Designing an antibody Fv against a plasmid stabilization protein

Let's begin with an arginine. It sits on a helix of our target, a plasmid stabilization protein from Coriobacteriales, and in the starting model both antibody chains reach toward it. Around it lie more arginines, a lysine and some acidic residues, with an uncharged stretch next door. Every structure and outcome I describe is computed, so my verdicts rest on predictions and not on measured binding.

Here is the target: MERHEVVLAPSVIAAMASITSKDDARRVRRRLEALAFAPHMGMVYDPAYDSARPPHEVLVTFAGHFGIYYTFDEEADEVHVEYLEDSRRDPMGKFQR

And here is the starting binder: VH: QVQLVQSGAEVKKPGASVKVSCKASGYTFTSGDAHWVRQAPGQGLEWMGRINLDLGNAKYAPRLQDRVTMTRDTSTSTVYMELSSLRSEDTAVYYCARDDVLLDPMKYWGQGTTVTVSS VL: DVVMTQSPLSLPVTLGQPASISCKSSQSLQDEDGFSPLNWFQQRPGQSPRRLIYEVSKRASGVPDRFSGSGSGTDFTLKISRVEAEDVGVYYCMQDFQDPDTFGQGTRLEIK

The two are predicted to dock like this:
Amino acid sequence: MERHEVVLAPSVIAAMASITSKDDARRVRRRLEALAFAPHMGMVYDPAYDSARPPHEVLVTFAGHFGIYYTFDEEADEVHVEYLEDSRRDPMGKFQR
Amino acid sequence: QVQLVQSGAEVKKPGASVKVSCKASGYTFTSGDAHWVRQAPGQGLEWMGRINLDLGNAKYAPRLQDRVTMTRDTSTSTVYMELSSLRSEDTAVYYCARDDVLLDPMKYWGQGTTVTVSS
Amino acid sequence: DVVMTQSPLSLPVTLGQPASISCKSSQSLQDEDGFSPLNWFQQRPGQSPRRLIYEVSKRASGVPDRFSGSGSGTDFTLKISRVEAEDVGVYYCMQDFQDPDTFGQGTRLEIK
């Protein structure tokens, strides 16, 4: 199975470093590894609130209660992970980073 | 490439403190945790604690929590472990170890720092 | 604290023969998703530890395929299919399932 490059935005690296639960950190790591092999596993993110809408269309997949928001660059053959957000967080604060 | 370089050997008397440094280079300094693991002569490995490099908060092994402090200095890419009220049983090689960017535990290890506690 | 118990503690092996090291935890290491954060480290004489295996069976980068890990729940095994001279050293299992992280006592592998 072909493995695609996964590129993490600096904010995603910082968000991963902030995860205090070992179970959550492992879940996020495993989901990122899965994205390398299945970049289309996510769904188009369609938020319930405009304030939770990212600046452009992204795909989302979940690792427990963490949403991994990404795009797949078909020309570069790369997964670009742009946001990592706790789905339990107030929507007003999402994507401000 | 990630490299961890620790401070040099220390000789201390009982009751003193020691502060060991571990300087990192590479892309992983601010991601994941830095750990301290010690090894007494002829003995196995003992986890002492970890510090989150982004947030600066630490978690210590219960046996040591009243004597150990871990800090980091992001401007110099350096983590520190200070052990106070030293006893002869604290004689050991002290290792720093770092997770990588995907939070893989203890992927990178320093060369070790020998601390000898004797009267 | 999760107690990690290794056996044997001393393992003399003939060059080219297989080796097997057991690690048992005092409680299940299986997380809510069915994975176990059980690791194996190698420490060659005079060197720092080096990670061999993570998550029971996944080889770390640069680790030869003669090293393999298996197990579940409380029982885990490290195998070396054909021992080489460079494999001399002490092997530790370690759990990072819950704090504090804990190591087994170590298994000293020697060529007899």

HC and LC mark the binder's heavy and light chains, and numbering runs sequentially along each chain shown. Each variant makes one swap in the parent, the best design so far, and the swap is carried forward only if predicted binding improves.

In the first variant, LC F35→Q leaves the binder no more or less sticky in the prediction. The phenylalanine, in CDR-L1, rests against target R30, and glutamine does the same, so this contact apparently doesn't need a ring. The parent keeps its phenylalanine.

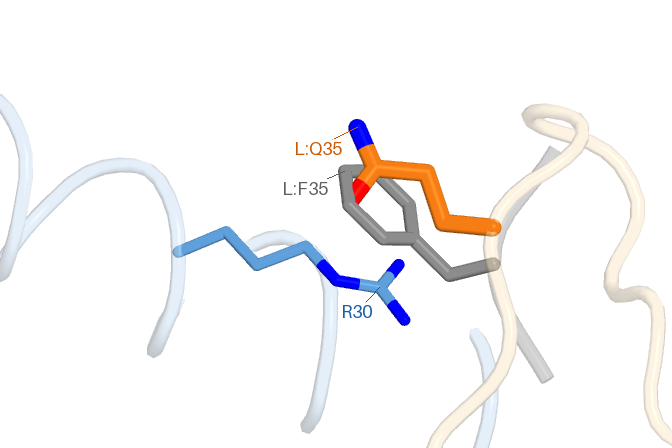
LC F35→Q beside target R30, with the old side chain in gray, the new one in orange and the target in blue. These views use one predicted model apiece and draw its polar contacts as dashes; the text counts only contacts that most of the models share.

Next we evaluate LC D31→E, and the result is predicted to bind as tightly as the parent. Either acid at this CDR-L1 position forms salt bridges with target R26 and R30 while sitting near the like charge of target D23. Glutamate adds some packing, and LC D33 picks up both a bridge to target R30 and proximity to D23. Attraction and repulsion may simply cancel.

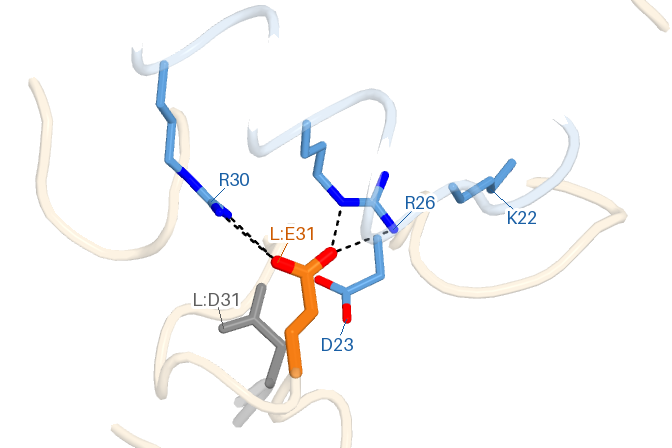
LC D31→E with target K22, D23, R26 and R30.

With HC L103→Q introduced, computed affinity holds steady. The leucine, in CDR-H3, lies against target A25. Glutamine instead meets target R29 and E33 and hydrogen bonds to the R29 backbone, which looks like an even trade.

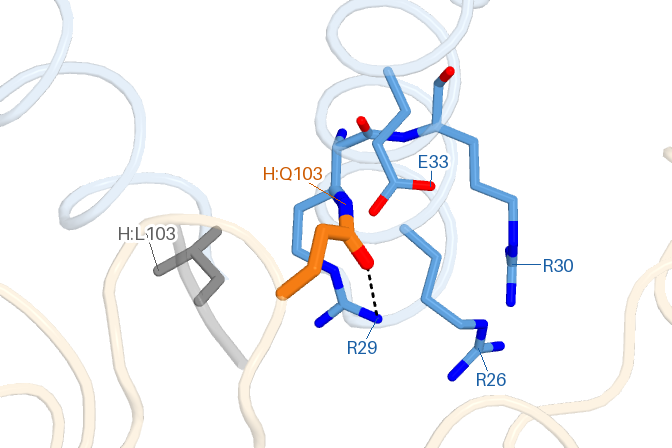
HC L103→Q with target R26, R29, R30 and E33, the old binder laid onto the new pose.

As I read the prediction, LC D101→E is a non-event for binding. Both acids reach from CDR-L3 to form a salt bridge with target K22, whose flexible side chain can presumably accommodate either length. Some packing appears elsewhere, without a net benefit.

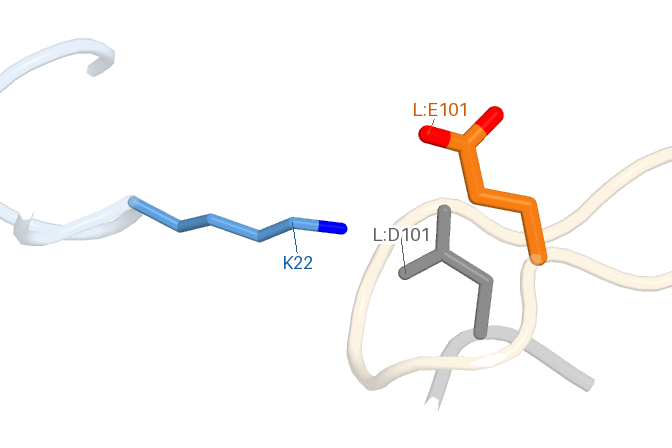
LC D101→E beside target K22.

In the next variant, HC D54→Y makes the modelled binder stickier. Aspartate at this CDR-H2 position touches target A17, while tyrosine covers both A14 and A17. Across the interface, LC D33 gains a salt bridge to target R30. Alanines offer a carboxylate no charged partner, so the benefit could come from shedding the charge or from the wider contact. This variant becomes the parent.

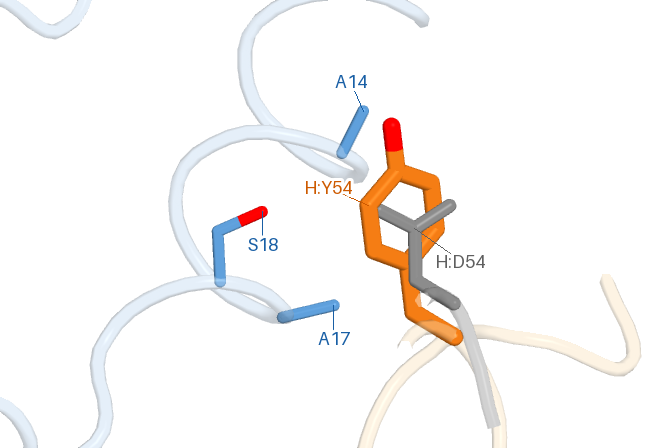
HC D54→Y with target A14, A17 and S18.

Now consider LC E55→W, which gives a binder expected to be as tight as the parent. The CDR-L2 glutamate pairs with target R29 and R30, whereas tryptophan only grazes them, and LC K58 loses its bridge to target E33. New contacts from CDR-H3 to target V6 and L8, plus a backbone hydrogen bond between LC F97 and target R26, may compensate. Glutamate stays.

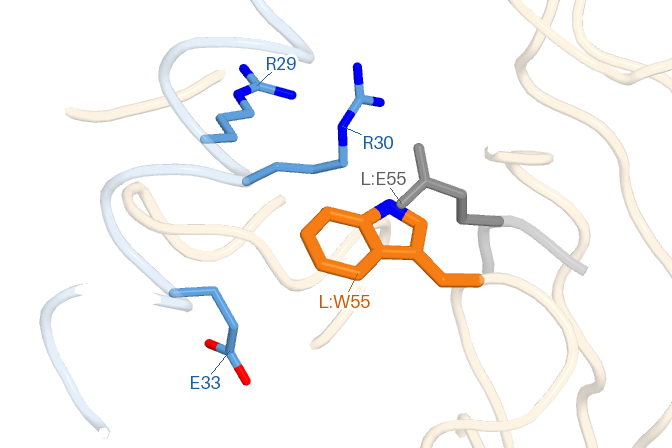
LC E55→W with target R29, R30 and E33.

With HC L103→R in place, predicted affinity rises. In this parent the leucine has no consistent partner. Arginine lies along target M16 and A25 and hydrogen bonds to the backbone of M16 and I19. It also makes a backbone hydrogen bond with target R29, and HC Y54 now reaches target S18. A positive residue may seem odd against so basic a site, but its long arm probably delivers hydrogen bond donors to available backbone carbonyls. We carry it forward.

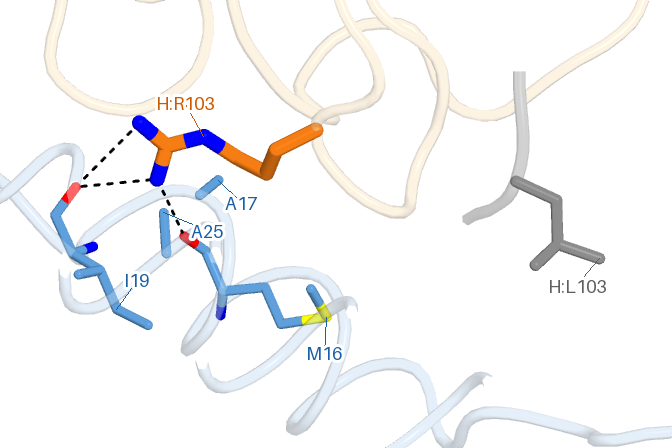
HC L103→R with target M16, A17, I19 and A25, the old binder laid onto the new pose.

To my eye, LC D31→Q makes no difference to computed binding. Aspartate bridges to target R30 but sits near the acidic target D23. Glutamine gives up that bridge and hydrogen bonds to D23, while LC D96 gains a bridge to target R26. Losing an attraction along with a repulsion seems to come out even.

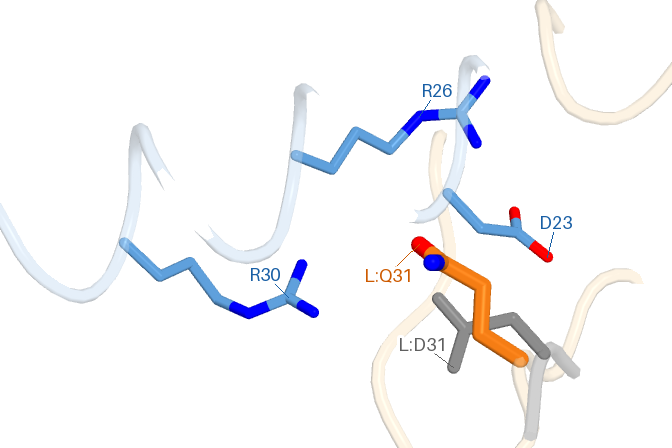
LC D31→Q with target D23, R26 and R30.

Here, HC Y54→N leaves the modelled binder about as sticky as before. Tyrosine spans target A14, A17 and S18, and asparagine touches only A17. Notice that asparagine is nearly the shape of the original aspartate, but neutral. That suggests the earlier gain owed more to removing charge than to adding a ring, although the parent has changed in between. Tyrosine stays.

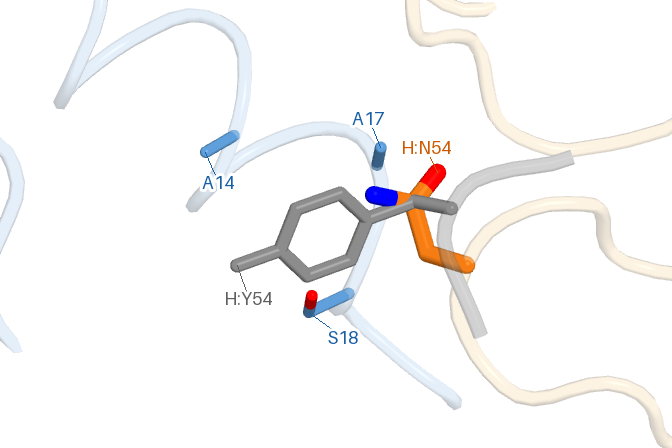
HC Y54→N with target A14, A17 and S18.

The swap under evaluation now is HC D104→I, and it yields a tighter predicted binder than the parent. This CDR-H3 aspartate formed a salt bridge with target R29 at the start, but in the current parent it hardly reaches it. Isoleucine settles against R29, plausibly because an arginine offers a hydrocarbon stem as well as a charge. Elsewhere, LC D96 gains a bridge to target R26, while HC R103 loses its backbone bond with target R29 and the positive LC K58 comes near that same arginine. This is our new parent.

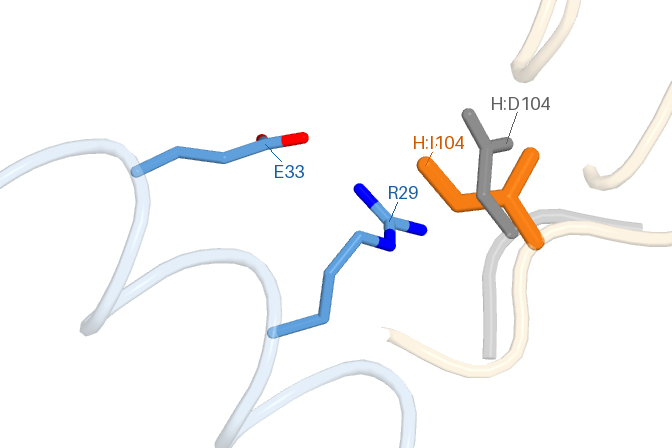
HC D104→I with target R29 and E33.

Once HC R103→G is introduced, computed affinity falls. Glycine has no side chain to bond with the backbone of target M16 and I19 or to lie against M16 and A25, and it merely brushes target R29. HC Y54 and L55 also let go of target S18, and HC V101 of target I13. Despite some new contacts elsewhere, the heavy chain seems less well seated, and we keep arginine.

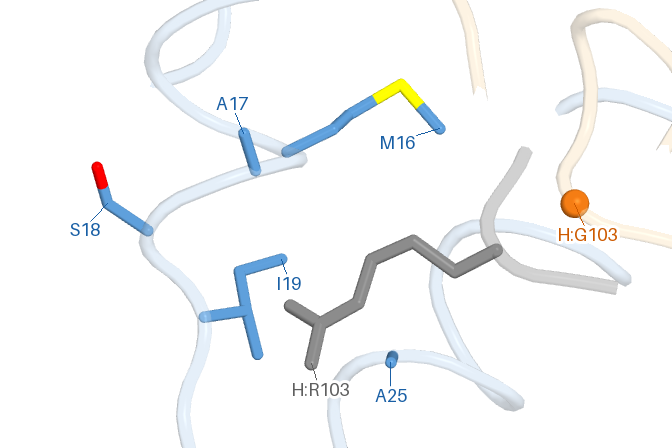
HC R103→G with target M16, A17, S18, I19 and A25.

The way I see it, LC F97→I is neutral for predicted binding. The CDR-L3 phenylalanine only skims target R26, and isoleucine only skims K22 and R26, so there is little contact to lose or gain.

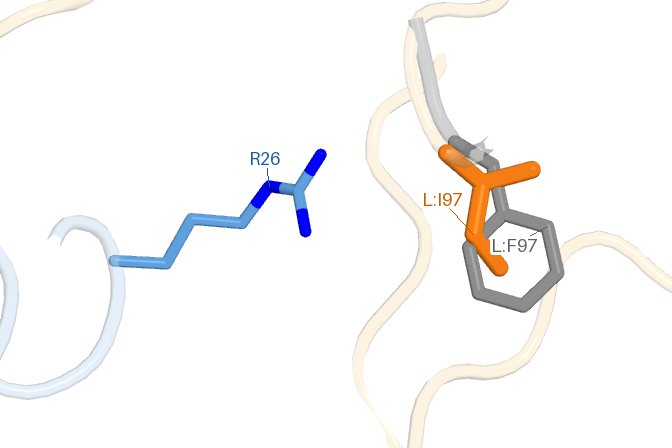
LC F97→I beside target R26.

In this variant, HC T30→V renders the binder neither more nor less sticky in the model. This CDR-H1 position lies at the rim, where both side chains make only glancing contact with target A17.

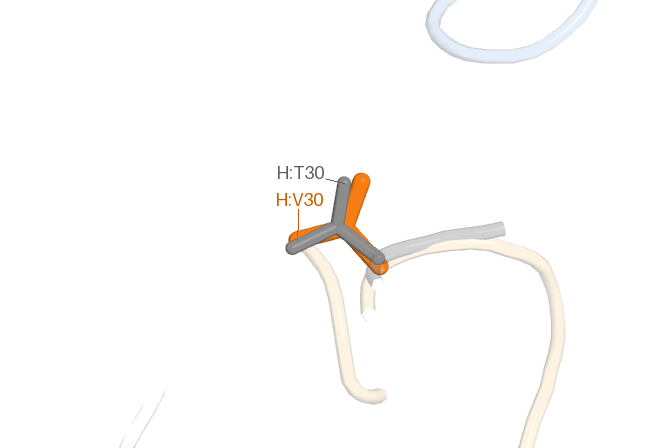
HC T30→V, with no target residue close enough to draw.

We turn to LC P37→N, and the result is expected to bind as tightly as the parent. Proline in CDR-L1 leans on target R26, and asparagine keeps that contact and adds a hydrogen bond. The new bond may only repay the cost of taking polar groups out of water.

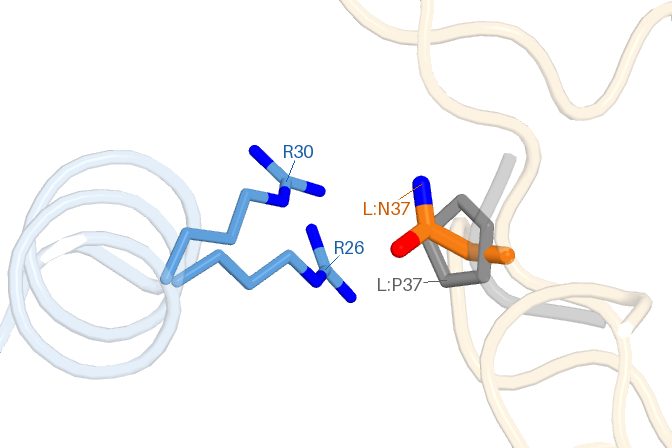
LC P37→N with target R26 and R30.

With HC Y54→F, predicted affinity stays level. Phenylalanine covers target A14, A17 and S18 just as tyrosine does. The hydroxyl appears dispensable, which fits a position that accepts quite different neutral side chains.

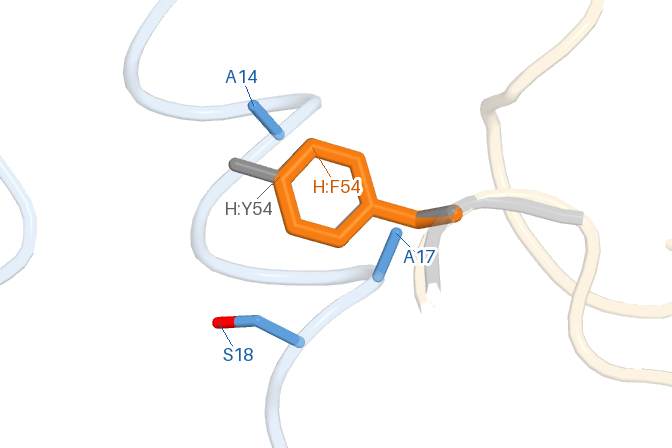
HC Y54→F with target A14, A17 and S18.

I read HC R103→Y as a loss for modelled binding. Tyrosine still touches target M16, but lacks arginine's bonds to the M16 and I19 backbone and its contact with A25. The CDR-H2 contacts with target S18 go too, as does the bridge from LC D96 to target R26, though some packing appears elsewhere. Bulk alone apparently cannot replace arginine's reach and donors, so the parent stands.

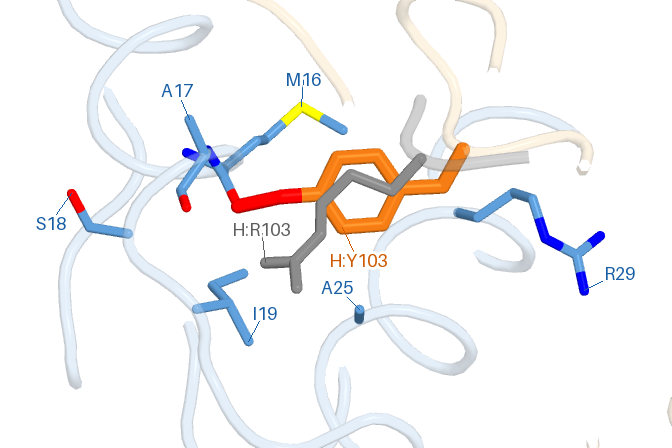
HC R103→Y with target M16, A17, S18, I19, A25 and R29.

In this variant, HC A58→T leaves predicted stickiness unchanged. Neither side chain at this CDR-H2 position makes lasting contact with the target, and the parent keeps alanine.

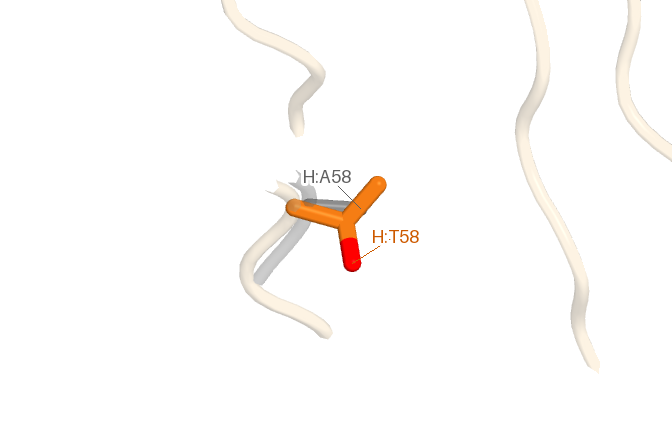
HC A58→T, with no target residue near enough to show.

The best design overall carries HC D54→Y, HC L103→R and HC D104→I. It is predicted to bind far better than the start, and its interface is modelled with confidence.

Here is its sequence: VH: QVQLVQSGAEVKKPGASVKVSCKASGYTFTSGDAHWVRQAPGQGLEWMGRINLYLGNAKYAPRLQDRVTMTRDTSTSTVYMELSSLRSEDTAVYYCARDDVLRIPMKYWGQGTTVTVSS VL: DVVMTQSPLSLPVTLGQPASISCKSSQSLQDEDGFSPLNWFQQRPGQSPRRLIYEVSKRASGVPDRFSGSGSGTDFTLKISRVEAEDVGVYYCMQDFQDPDTFGQGTRLEIK

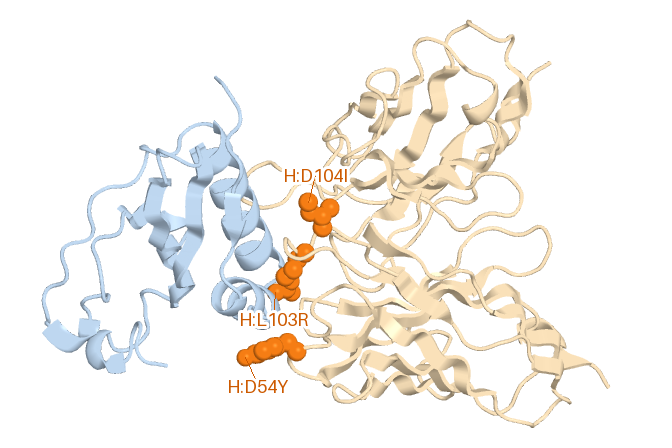
The whole final complex, with the target in pale blue, the binder in pale orange and the side chains that differ from the start as orange spheres.

So what does this target want? The predictions favor a binder that meets the basic patch with light chain acids: LC D31, E32, D33, E55 and D96 facing target R26, R27, R29 and R30, and LC D99 and D101 facing target K22. That network tolerates losing the acid at LC 31 or LC 55 individually, and lengthening it at LC 31 or LC 101 adds nothing.

The predicted gains lie in the heavy chain. At HC 103 the models favor arginine, reaching the backbone of target M16 and I19. At HC 104 they favor hydrophobic isoleucine against target R29, and at HC 54 a neutral side chain over target A17, with tyrosine, phenylalanine and asparagine serving about equally. They argue against leucine, glycine or tyrosine at HC 103, and against aspartate at HC 54 or HC 104. Even on a site this positive, they suggest avoiding an acid that has no firm partner.